# A nanobody against an Asp23/Gls24 family stress protein

The surface covered by this nanobody was largely helical, with a few loop residues at its edges and a mixture of acidic, basic and hydrophobic side chains. It belongs to an Asp23/Gls24 family envelope stress response protein from Bacillaceae. All structures and outcomes here were computed, so any statement about binding is a prediction without measured affinity behind it.

Target sequence: MLKKRNPVAEGIINTIVEANIDDFEHIEMYKRMQFTNIFPSPIGEALNISYPDNEKVKIKINVTVVDTPSVIQKLPVLQEKIAEEIREFTGVNVEKIDIAIKRYIHGKKQ

Starting nanobody: DVQLQESGGGLVQAGGSLRLSCAASGSLLDFKLIGWWRQAPGKEREFVARILLGALIRLADSVKGRFTISIDSAENTLALQMNRLKPEDTAVYYCFARGEDAYWGQGTQVTVSS

The two are predicted to dock like this:
Amino acid sequence: MLKKRNPVAEGIINTIVEANIDDFEHIEMYKRMQFTNIFPSPIGEALNISYPDNEKVKIKINVTVVDTPSVIQKLPVLQEKIAEEIREFTGVNVEKIDIAIKRYIHGKKQ
Amino acid sequence: DVQLQESGGGLVQAGGSLRLSCAASGSLLDFKLIGWWRQAPGKEREFVARILLGALIRLADSVKGRFTISIDSAENTLALQMNRLKPEDTAVYYCFARGEDAYWGQGTQVTVSS
């Protein structure tokens, strides 16, 4: 229990999560509605990282999805790719990734 | 306010090569993520390759061993070298950059004939 939270590793993990979500069409990081556009949406509302011990992380990701037949089936693939990339670049083991769908939006014609 | 402009697309026979370039109005090394996406008609857009934090490269499984992504910092361009092209690689290719906001290029057509 002597290991401190590592802000550099956390920054890398945040960026890996964003990059992997960007790889998937129809899945986006959740952004709360603003009554004005002058307040930036903090990333902390969409992504939470916790440290159950010195060697592991738990990740919770809030997403907005486009409601299409295949989008739910993509979530396990997204979880696996995030965990794989975090392990590869940081050496940190991901105990679990929870993805919470906070908003469904109507699918675009395509 | 970043503008991204792709070039280098065109028609090529299967087995051939093309090199795509993306010029940016701001320094490409300042982005957390830069890369290439593609979209074929009637399909979802597809990740192709990216560079994370200026150093960490990832390629889609379908292009590993055939495509290479790189930054030319002197020219401030992002490149995608595409070798052993297949008809399945036919798509519009988009340059993408993410900092606080996401920026997309207009796209360049790549067509691979058999």
């Amino acid at each position: 229990m002597l290991k401190k939270r590592n802000p550099v590793a956390e920054g890398i993990i945040n960026t890996i999560v964003e990059a992997n979500i960007d790889d998937f069409e129809h899945i986006e990081m959740y952004k709360r509605m603003q009554f004005t556009n002058i307040f930036p949406s903090p990333i902390g509302e969409a992504l939470n990282i916790s440290y159950p011990d010195n060697e592991k992380v738990k990740i919770k990701i809030n997403v907005t999805v486009v409601d299409t037949p295949s989008v739910i089936q993509k979530l396990p693939v997204l979880q696996e790719k995030i965990a794989e990339e975090i392990r590869e670049f940081t050496g940190v083991n991901v105990e679990k990734i929870d993805i919470a769908i906070k908003r469904y939006i109507h699918g675009k014609k395509q | 306010d970043v503008q991204l402009q792709e070039s280098g697309g065109g028609l090529v026979q299967a087995g051939g090569s093309l090199r795509l370039s993306c010029a940016a109005s701001g320094s490409l090394l300042d982005f957390k993520l830069i890369g290439w996406w593609r979209q074929a008609p009637g399909k979802e857009r597809e990740f192709v390759a990216r560079i994370l934090l200026g150093a960490l490269i990832r390629l889609a499984d379908s292009v590993k061993g055939r495509f290479t992504i790189s930054i030319d910092s002197a020219e401030n361009t992002l490149a995608l070298q595409m070798n052993r092209l297949k008809p399945e690689d036919t798509a519009v290719y988009y340059c993408f950059a993410r900092g606080e906001d996401a920026y997309w290029g207009q796209g360049t057509q790549v067509t691979v004939s058999s």

Numbering runs sequentially along each chain rather than following an antibody scheme. At each step, a script made replacements in the nanobody, and the variant was compared with the parent, the best design up to that point.

## Step 1: Arg50Ala and Arg98Tyr

In CDR2, Arg50 lay against target Ala19 and formed salt bridges with Asp23 and Glu85. In CDR3, Arg98 paired with target Asp22. Replacing them with alanine and tyrosine gave a variant that ranked lower and could not be placed reliably. Two positive charges facing an acidic surface had gone, a plausible cause, though their shares could not be separated.

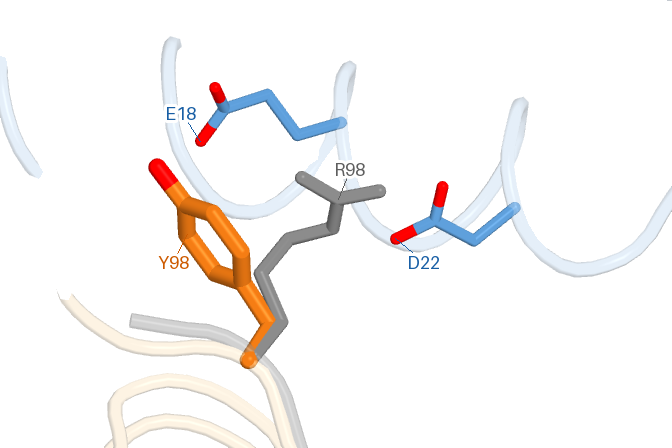
Arg98Tyr, laid onto the parent's pose near target Glu18 and Asp22, with the old side chain gray, the new one orange and target residues blue. In every panel, a dashed line is a polar contact in that particular model; the text counts only contacts that most of the models share.

## Step 2: Gly54Ala and Arg58Lys

Both replacements fell in CDR2. Gly54 had no steady contact, while Arg58 formed salt bridges with target Glu84 and Glu85 and sat near the like-charged Lys81.

The pair ranked higher and became the parent. Ala54 made no steady contact either, Lys58 only grazed target Glu85 and Glu88, and framework Trp37 lost touch with target Phe24. These contacts did not explain the gain.

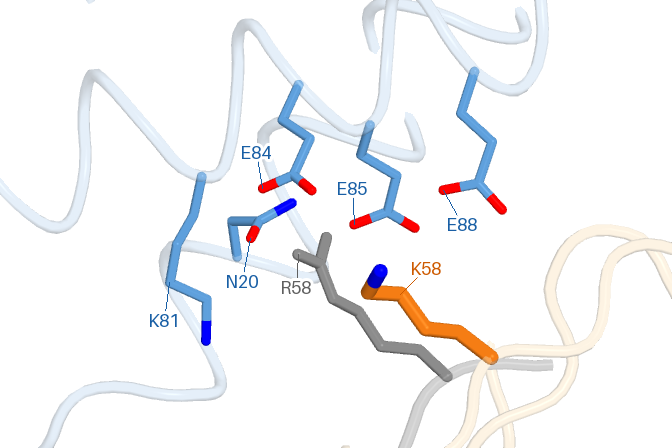
Arg58Lys among target Asn20, Lys81, Glu84, Glu85 and Glu88.

## Step 3: Ile57Val and Glu100Gly

Ile57 in CDR2 brushed target Phe89, and Glu100 in CDR3 brushed target Lys31. With both shortened, the design ranked lower and its pose became uncertain. Such faint contacts offered little explanation, though the replacements may have altered the shape or flexibility of the loops.

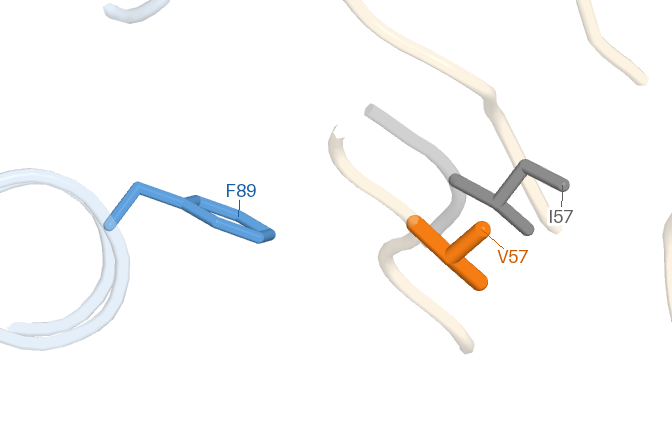
Ile57Val beside target Phe89.

## Step 4: Arg50Asn, Leu52Ile, Leu56Trp and Arg98Phe

Both arginines still held their salt bridges. In CDR2, Leu52 rested on target Thr15, Ile16 and Ala19, and Leu56 on target Phe89.

This variant ranked far lower, with no dependable pose. It had removed two charges and reshaped two hydrophobic contacts at once, and any of these could have contributed.

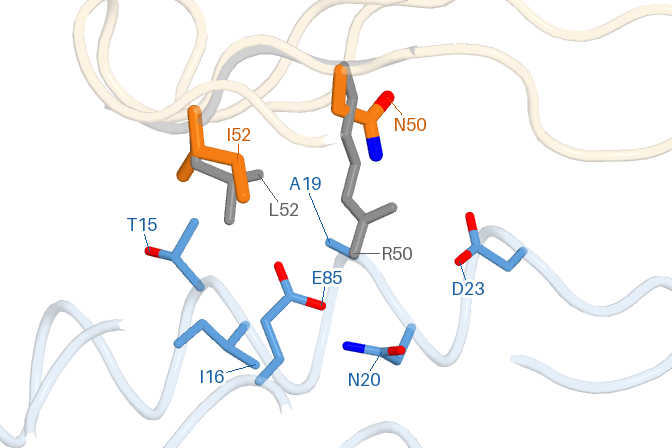
Leu52Ile and Arg50Asn, overlaid on the parent's pose near target Thr15, Ile16, Ala19, Asn20, Asp23 and Glu85.

## Step 5: Arg50Lys and Arg98Lys

Lysine kept the positive charge with which Arg50 met target Asp23 and Glu85, and Arg98 met target Asp22. The result ranked lower and lacked a trustworthy placement. Charge alone was apparently insufficient at one or both sites. Arginine's broad guanidinium group reaches farther and offers more hydrogen bonds, which may help Arg50 span two carboxylates.

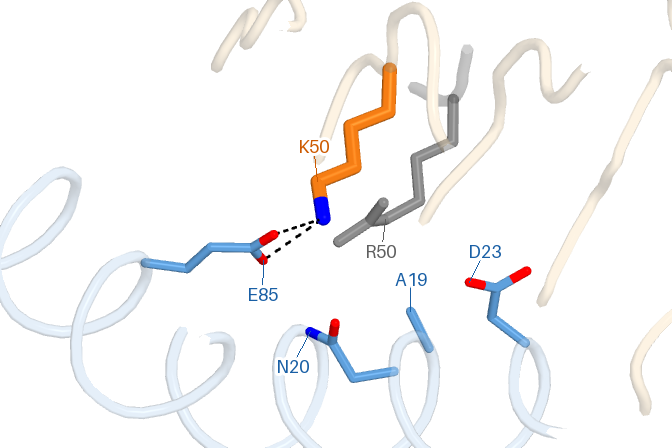
Arg50Lys near target Ala19, Asn20, Asp23 and Glu85.

## Step 6: Ile57Phe and Arg98Tyr

Aromatic rings replaced Ile57, at the fringe of target Phe89, and Arg98, which touched target Glu18 and paired with Asp22. The design ranked far lower, and its position on the target was unresolved. Arg50 was intact this time, so keeping it was not enough. The lost Asp22 salt bridge and extra bulk at position 57 were both possible causes.

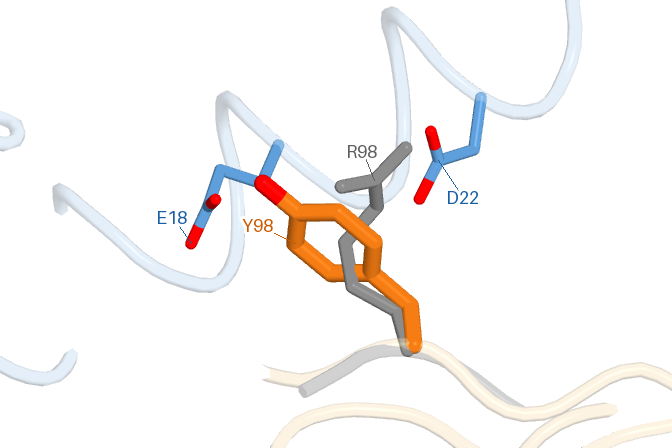
Arg98Tyr, superimposed on the parent's pose beside target Glu18 and Asp22.

## Step 7: Arg50Tyr and Leu53Phe

Arg50 linked target Asp23 and Glu85, while Leu53 in CDR2 lay against target Ile12 and Thr15. The doubly aromatic variant ranked lower, without a credible pose. Tyrosine can donate a hydrogen bond but cannot balance two acids, and phenylalanine may have fitted the leucine's site poorly.

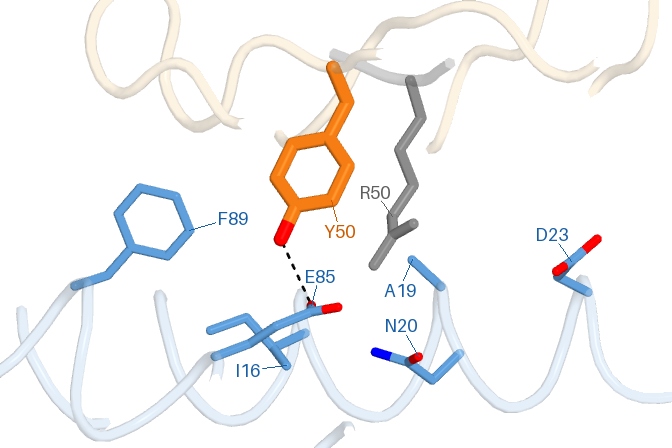
Arg50Tyr among target Ile16, Ala19, Asn20, Asp23, Glu85 and Phe89.

## Step 8: Lys32His, Leu52Ile, Ile57Pro and Asp101Thr

Lys32 in CDR1 formed a salt bridge with target Glu18, and Leu52 covered target Thr15, Ile16 and Ala19. Ile57 and CDR3's Asp101 made marginal contact with target Phe89 and Lys31, respectively.

Together the replacements ranked lower and left the pose in doubt. Mostly neutral histidine would be a weaker partner for Glu18, while isoleucine's earlier branching or proline's constrained backbone could have disturbed CDR2.

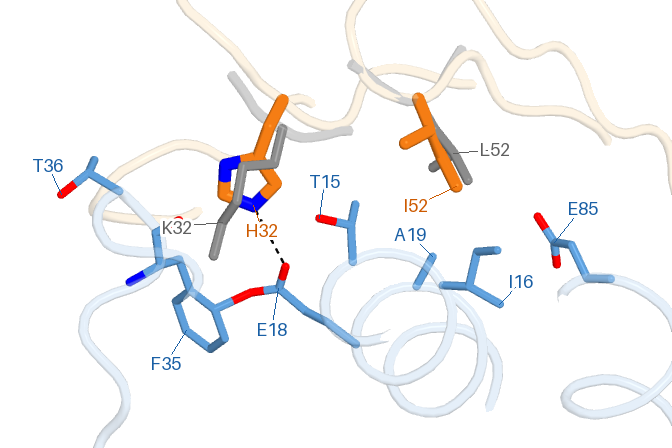
Leu52Ile and Lys32His with target Thr15, Ile16, Glu18, Ala19, Phe35, Thr36 and Glu85.

## Step 9: Ile57Thr and Glu100Asp

Ile57, just reaching target Phe89, became polar, and Glu100, just reaching target Lys31, lost one carbon. The variant ranked far lower, and no reliable pose emerged. The small contacts could not account for this. Perhaps Ile57 supported CDR2 from within the nanobody.

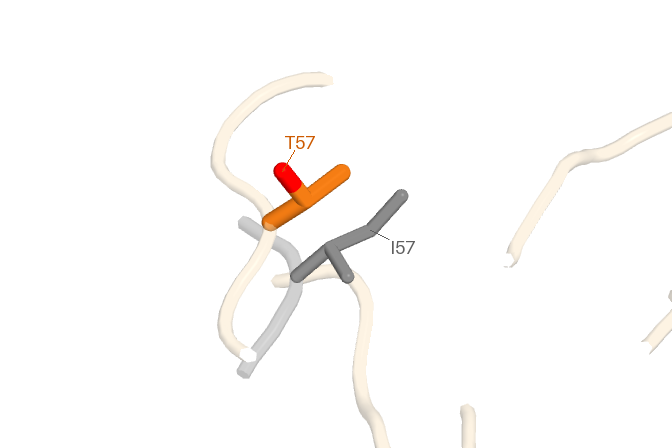
Ile57Thr, with no target residue close enough to draw.

## Step 10: Arg50Phe and Leu52Met

These two residues shared target Ala19, with Arg50 also reaching Asp23 and Glu85, and Leu52 reaching Thr15 and Ile16. Their replacement ranked far lower and gave no convincing complex. Methionine remained hydrophobic, but phenylalanine left two target acids without their cationic partner, consistent with the other losses involving Arg50.

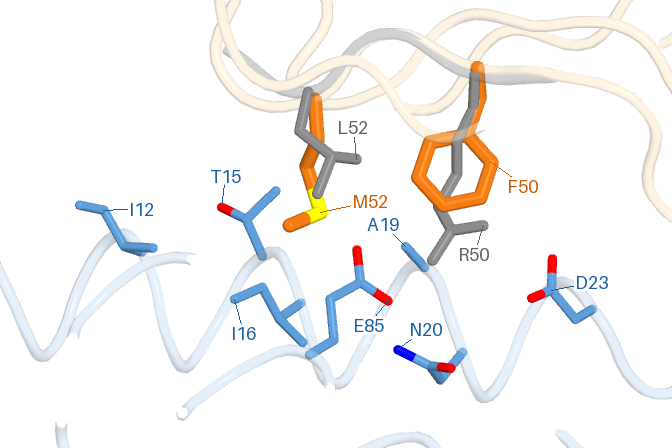
Arg50Phe and Leu52Met, laid onto the parent's pose near target Ile12, Thr15, Ile16, Ala19, Asn20, Asp23 and Glu85.

## Step 11: Leu33Ile and Lys58Arg

Leu33 in CDR1 contacted only target Ala19. Lys58, lightly touching target Glu85 and Glu88, reverted to arginine.

This combination ranked far higher and was carried forward. Ile33 spread across target Thr15, Glu18 and Ala19, and Arg58 formed salt bridges with Glu85 and Glu88. Branching nearer the backbone may have seated isoleucine better against the helix, but the new charge pairs could also have contributed.

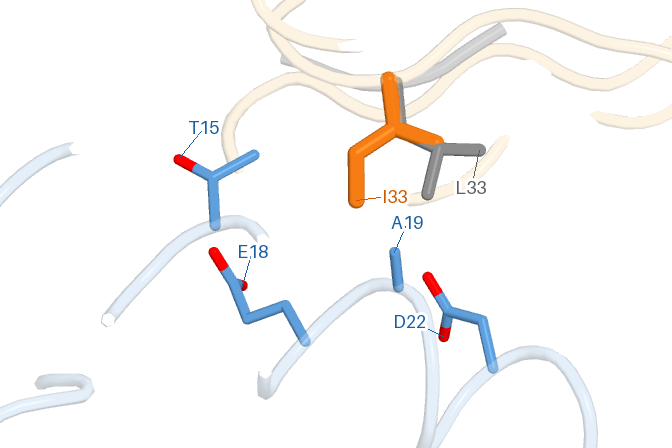
Leu33Ile against target Thr15, Glu18, Ala19 and Asp22.

## Step 12: Asp30Ser, Ile34Val, Gly99Leu and Glu100Asp

None of these residues, two in CDR1 and two in CDR3, touched the target steadily in the parent. The ranking stayed about level, and the parent was kept. Only Asp100 gained a contact, a faint one with target Lys31. Its tolerance here cast more suspicion on Ile57Thr in step 9, although the backgrounds differed.

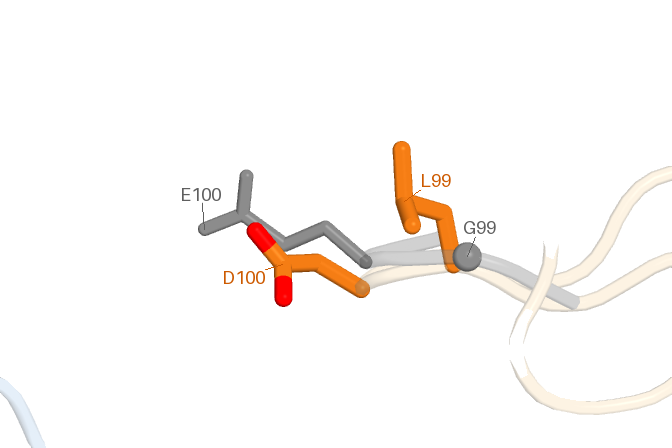
Glu100Asp and Gly99Leu, with no target residue near enough to show.

## Step 13: Ala55Ser, Arg58Lys, Gly99Leu and Glu100Phe

Arg58 held salt bridges to target Glu85 and Glu88. Ala55 in CDR2, Gly99 and Glu100 had no steady target partners.

The variant ranked higher, and all four replacements entered the parent. Lys58 kept the Glu88 bridge and still leaned on Glu85, Ser55 and Leu99 made no steady contact, and Phe100 settled against target Pro40. Aromatic rings pair well with proline, making this new contact a plausible, though unisolated, source of the gain.

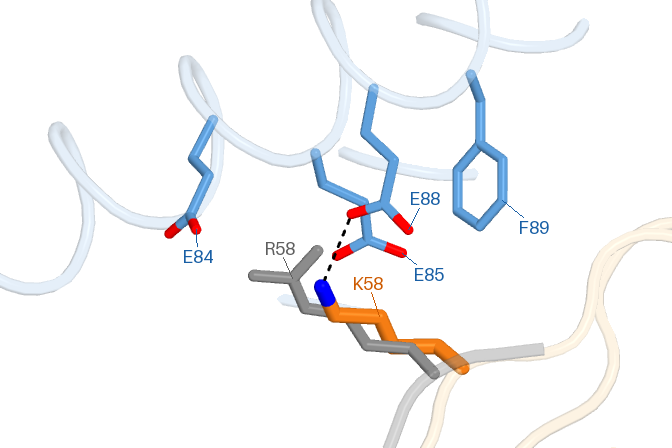
Arg58Lys near target Glu84, Glu85, Glu88 and Phe89.

## Step 14: Asp30Gly and Phe96Thr

Asp30 had no lasting contact, whereas Phe96 in CDR3 lay against target Asp22. The design ranked about the same and was not adopted. Neither new residue touched the target steadily, and Leu52 lost its contact with target Ala19. The Phe96 contact therefore seemed dispensable in this setting.

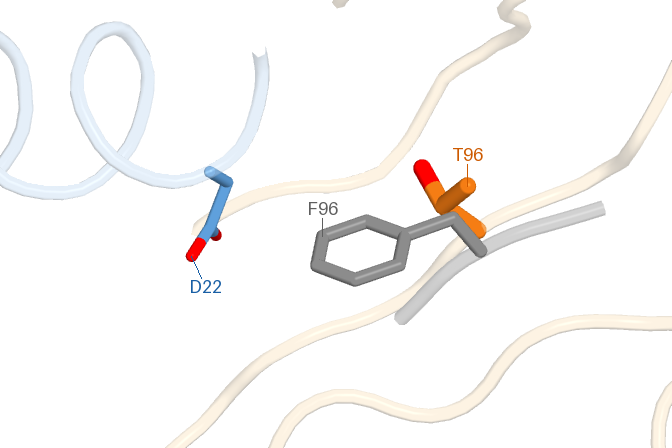
Phe96Thr beside target Asp22.

## Step 15: Leu52Arg and Arg98Tyr

Leu52 sat on target Thr15, Ile16 and Ala19, and Arg98 paired with target Asp22 near the like-charged Lys31. The replacements ranked far lower, leaving no secure placement. They put a charge at a mostly nonpolar patch and removed one from beside an acid, both likely mismatches.

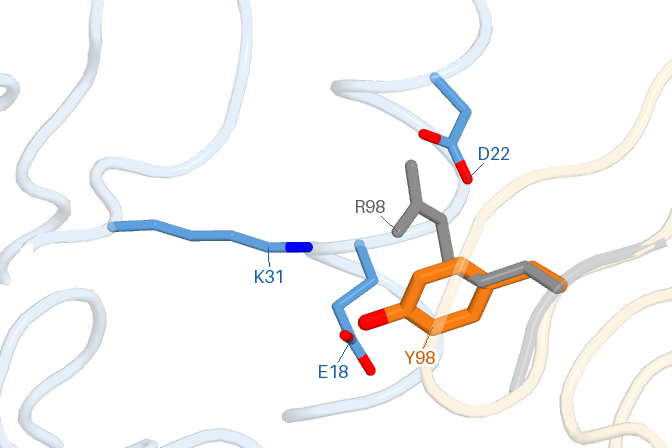
Arg98Tyr, overlaid on the parent's pose near target Glu18, Asp22 and Lys31.

## Step 16: Asp30Gly and Phe31Met

Neither of these CDR1 residues had a steady target contact. The ranking was essentially unchanged, so the parent stayed. Gly30 and Met31 also remained out of steady contact, which probably explained the tolerance.

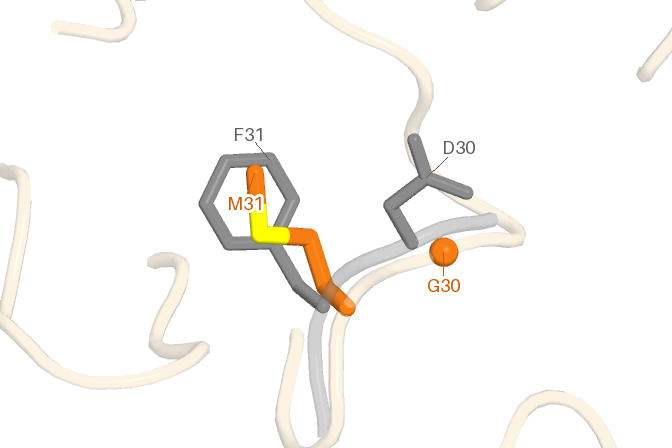
Asp30Gly and Phe31Met, with no target residue within drawing distance.

## Step 17: Leu52Gly, Leu53Glu, Ile57Leu and Phe100Val

Between them, Leu52 and Leu53 covered target Ile12, Thr15, Ile16 and Ala19. Ile57 skimmed target Phe89, and Phe100 rested on target Pro40.

The variant ranked far lower and could not be positioned with confidence. Deleting one leucine side chain and charging the other probably undid the hydrophobic patch, while the changes at 57 and 100 may have added to the loss.

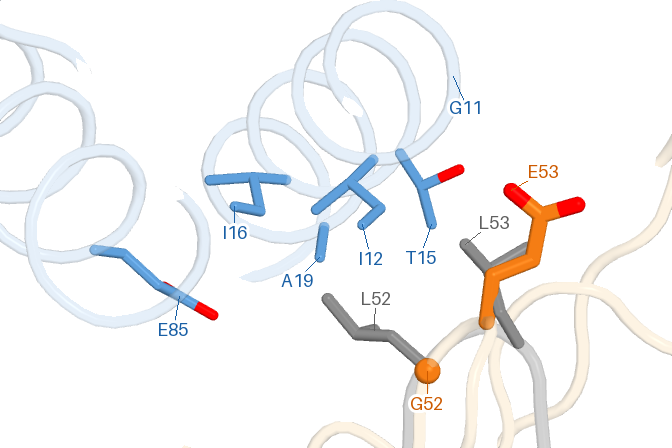
Leu53Glu and Leu52Gly, laid onto the parent's pose near target Gly11, Ile12, Thr15, Ile16, Ala19 and Glu85.

## The final design

The best design came from step 13. It carried Leu33Ile, Gly54Ala, Ala55Ser, Arg58Lys, Gly99Leu and Glu100Phe and ranked far higher than the start, with moderate confidence in its predicted interface.

Final nanobody: DVQLQESGGGLVQAGGSLRLSCAASGSLLDFKIIGWWRQAPGKEREFVARILLASLIKLADSVKGRFTISIDSAENTLALQMNRLKPEDTAVYYCFARLFDAYWGQGTQVTVSS

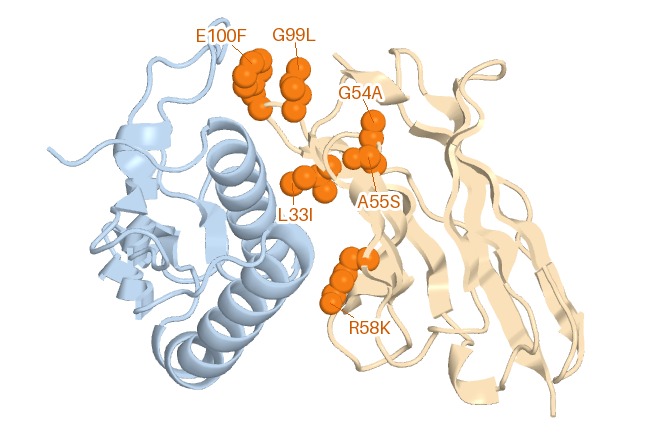
The final complex, with the target pale blue, the nanobody pale orange and side chains that differ from the start as orange spheres.

## What this target wants

The predictions favored positive charges facing the target's acids: nanobody Arg50 for Asp23 and Glu85, Arg98 for Asp22, Lys32 for Glu18, and lysine or arginine at 58 for Glu85 and Glu88. In the modelled framework, Trp37 and Phe47 also met target Asp23, and Glu44 paired with target Lys74.

They also favored aliphatic side chains over target Ile12, Thr15, Ile16, Ala19 and Phe89, supplied by nanobody Ile33, Leu52, Leu53 and Leu56. Phenylalanine at 100 added a contact with target Pro40. Nanobody positions 30, 31, 34 and 96 tolerated the replacements tried.

Every step changed several residues, so individual preferences remain inferences. With that limit, the predictions argued against charges on the hydrophobic patch and against replacing nanobody Arg50, Arg98, Leu52 or Ile57. Every variant that altered one of those four ranked lower, even when the new side chain was chemically similar.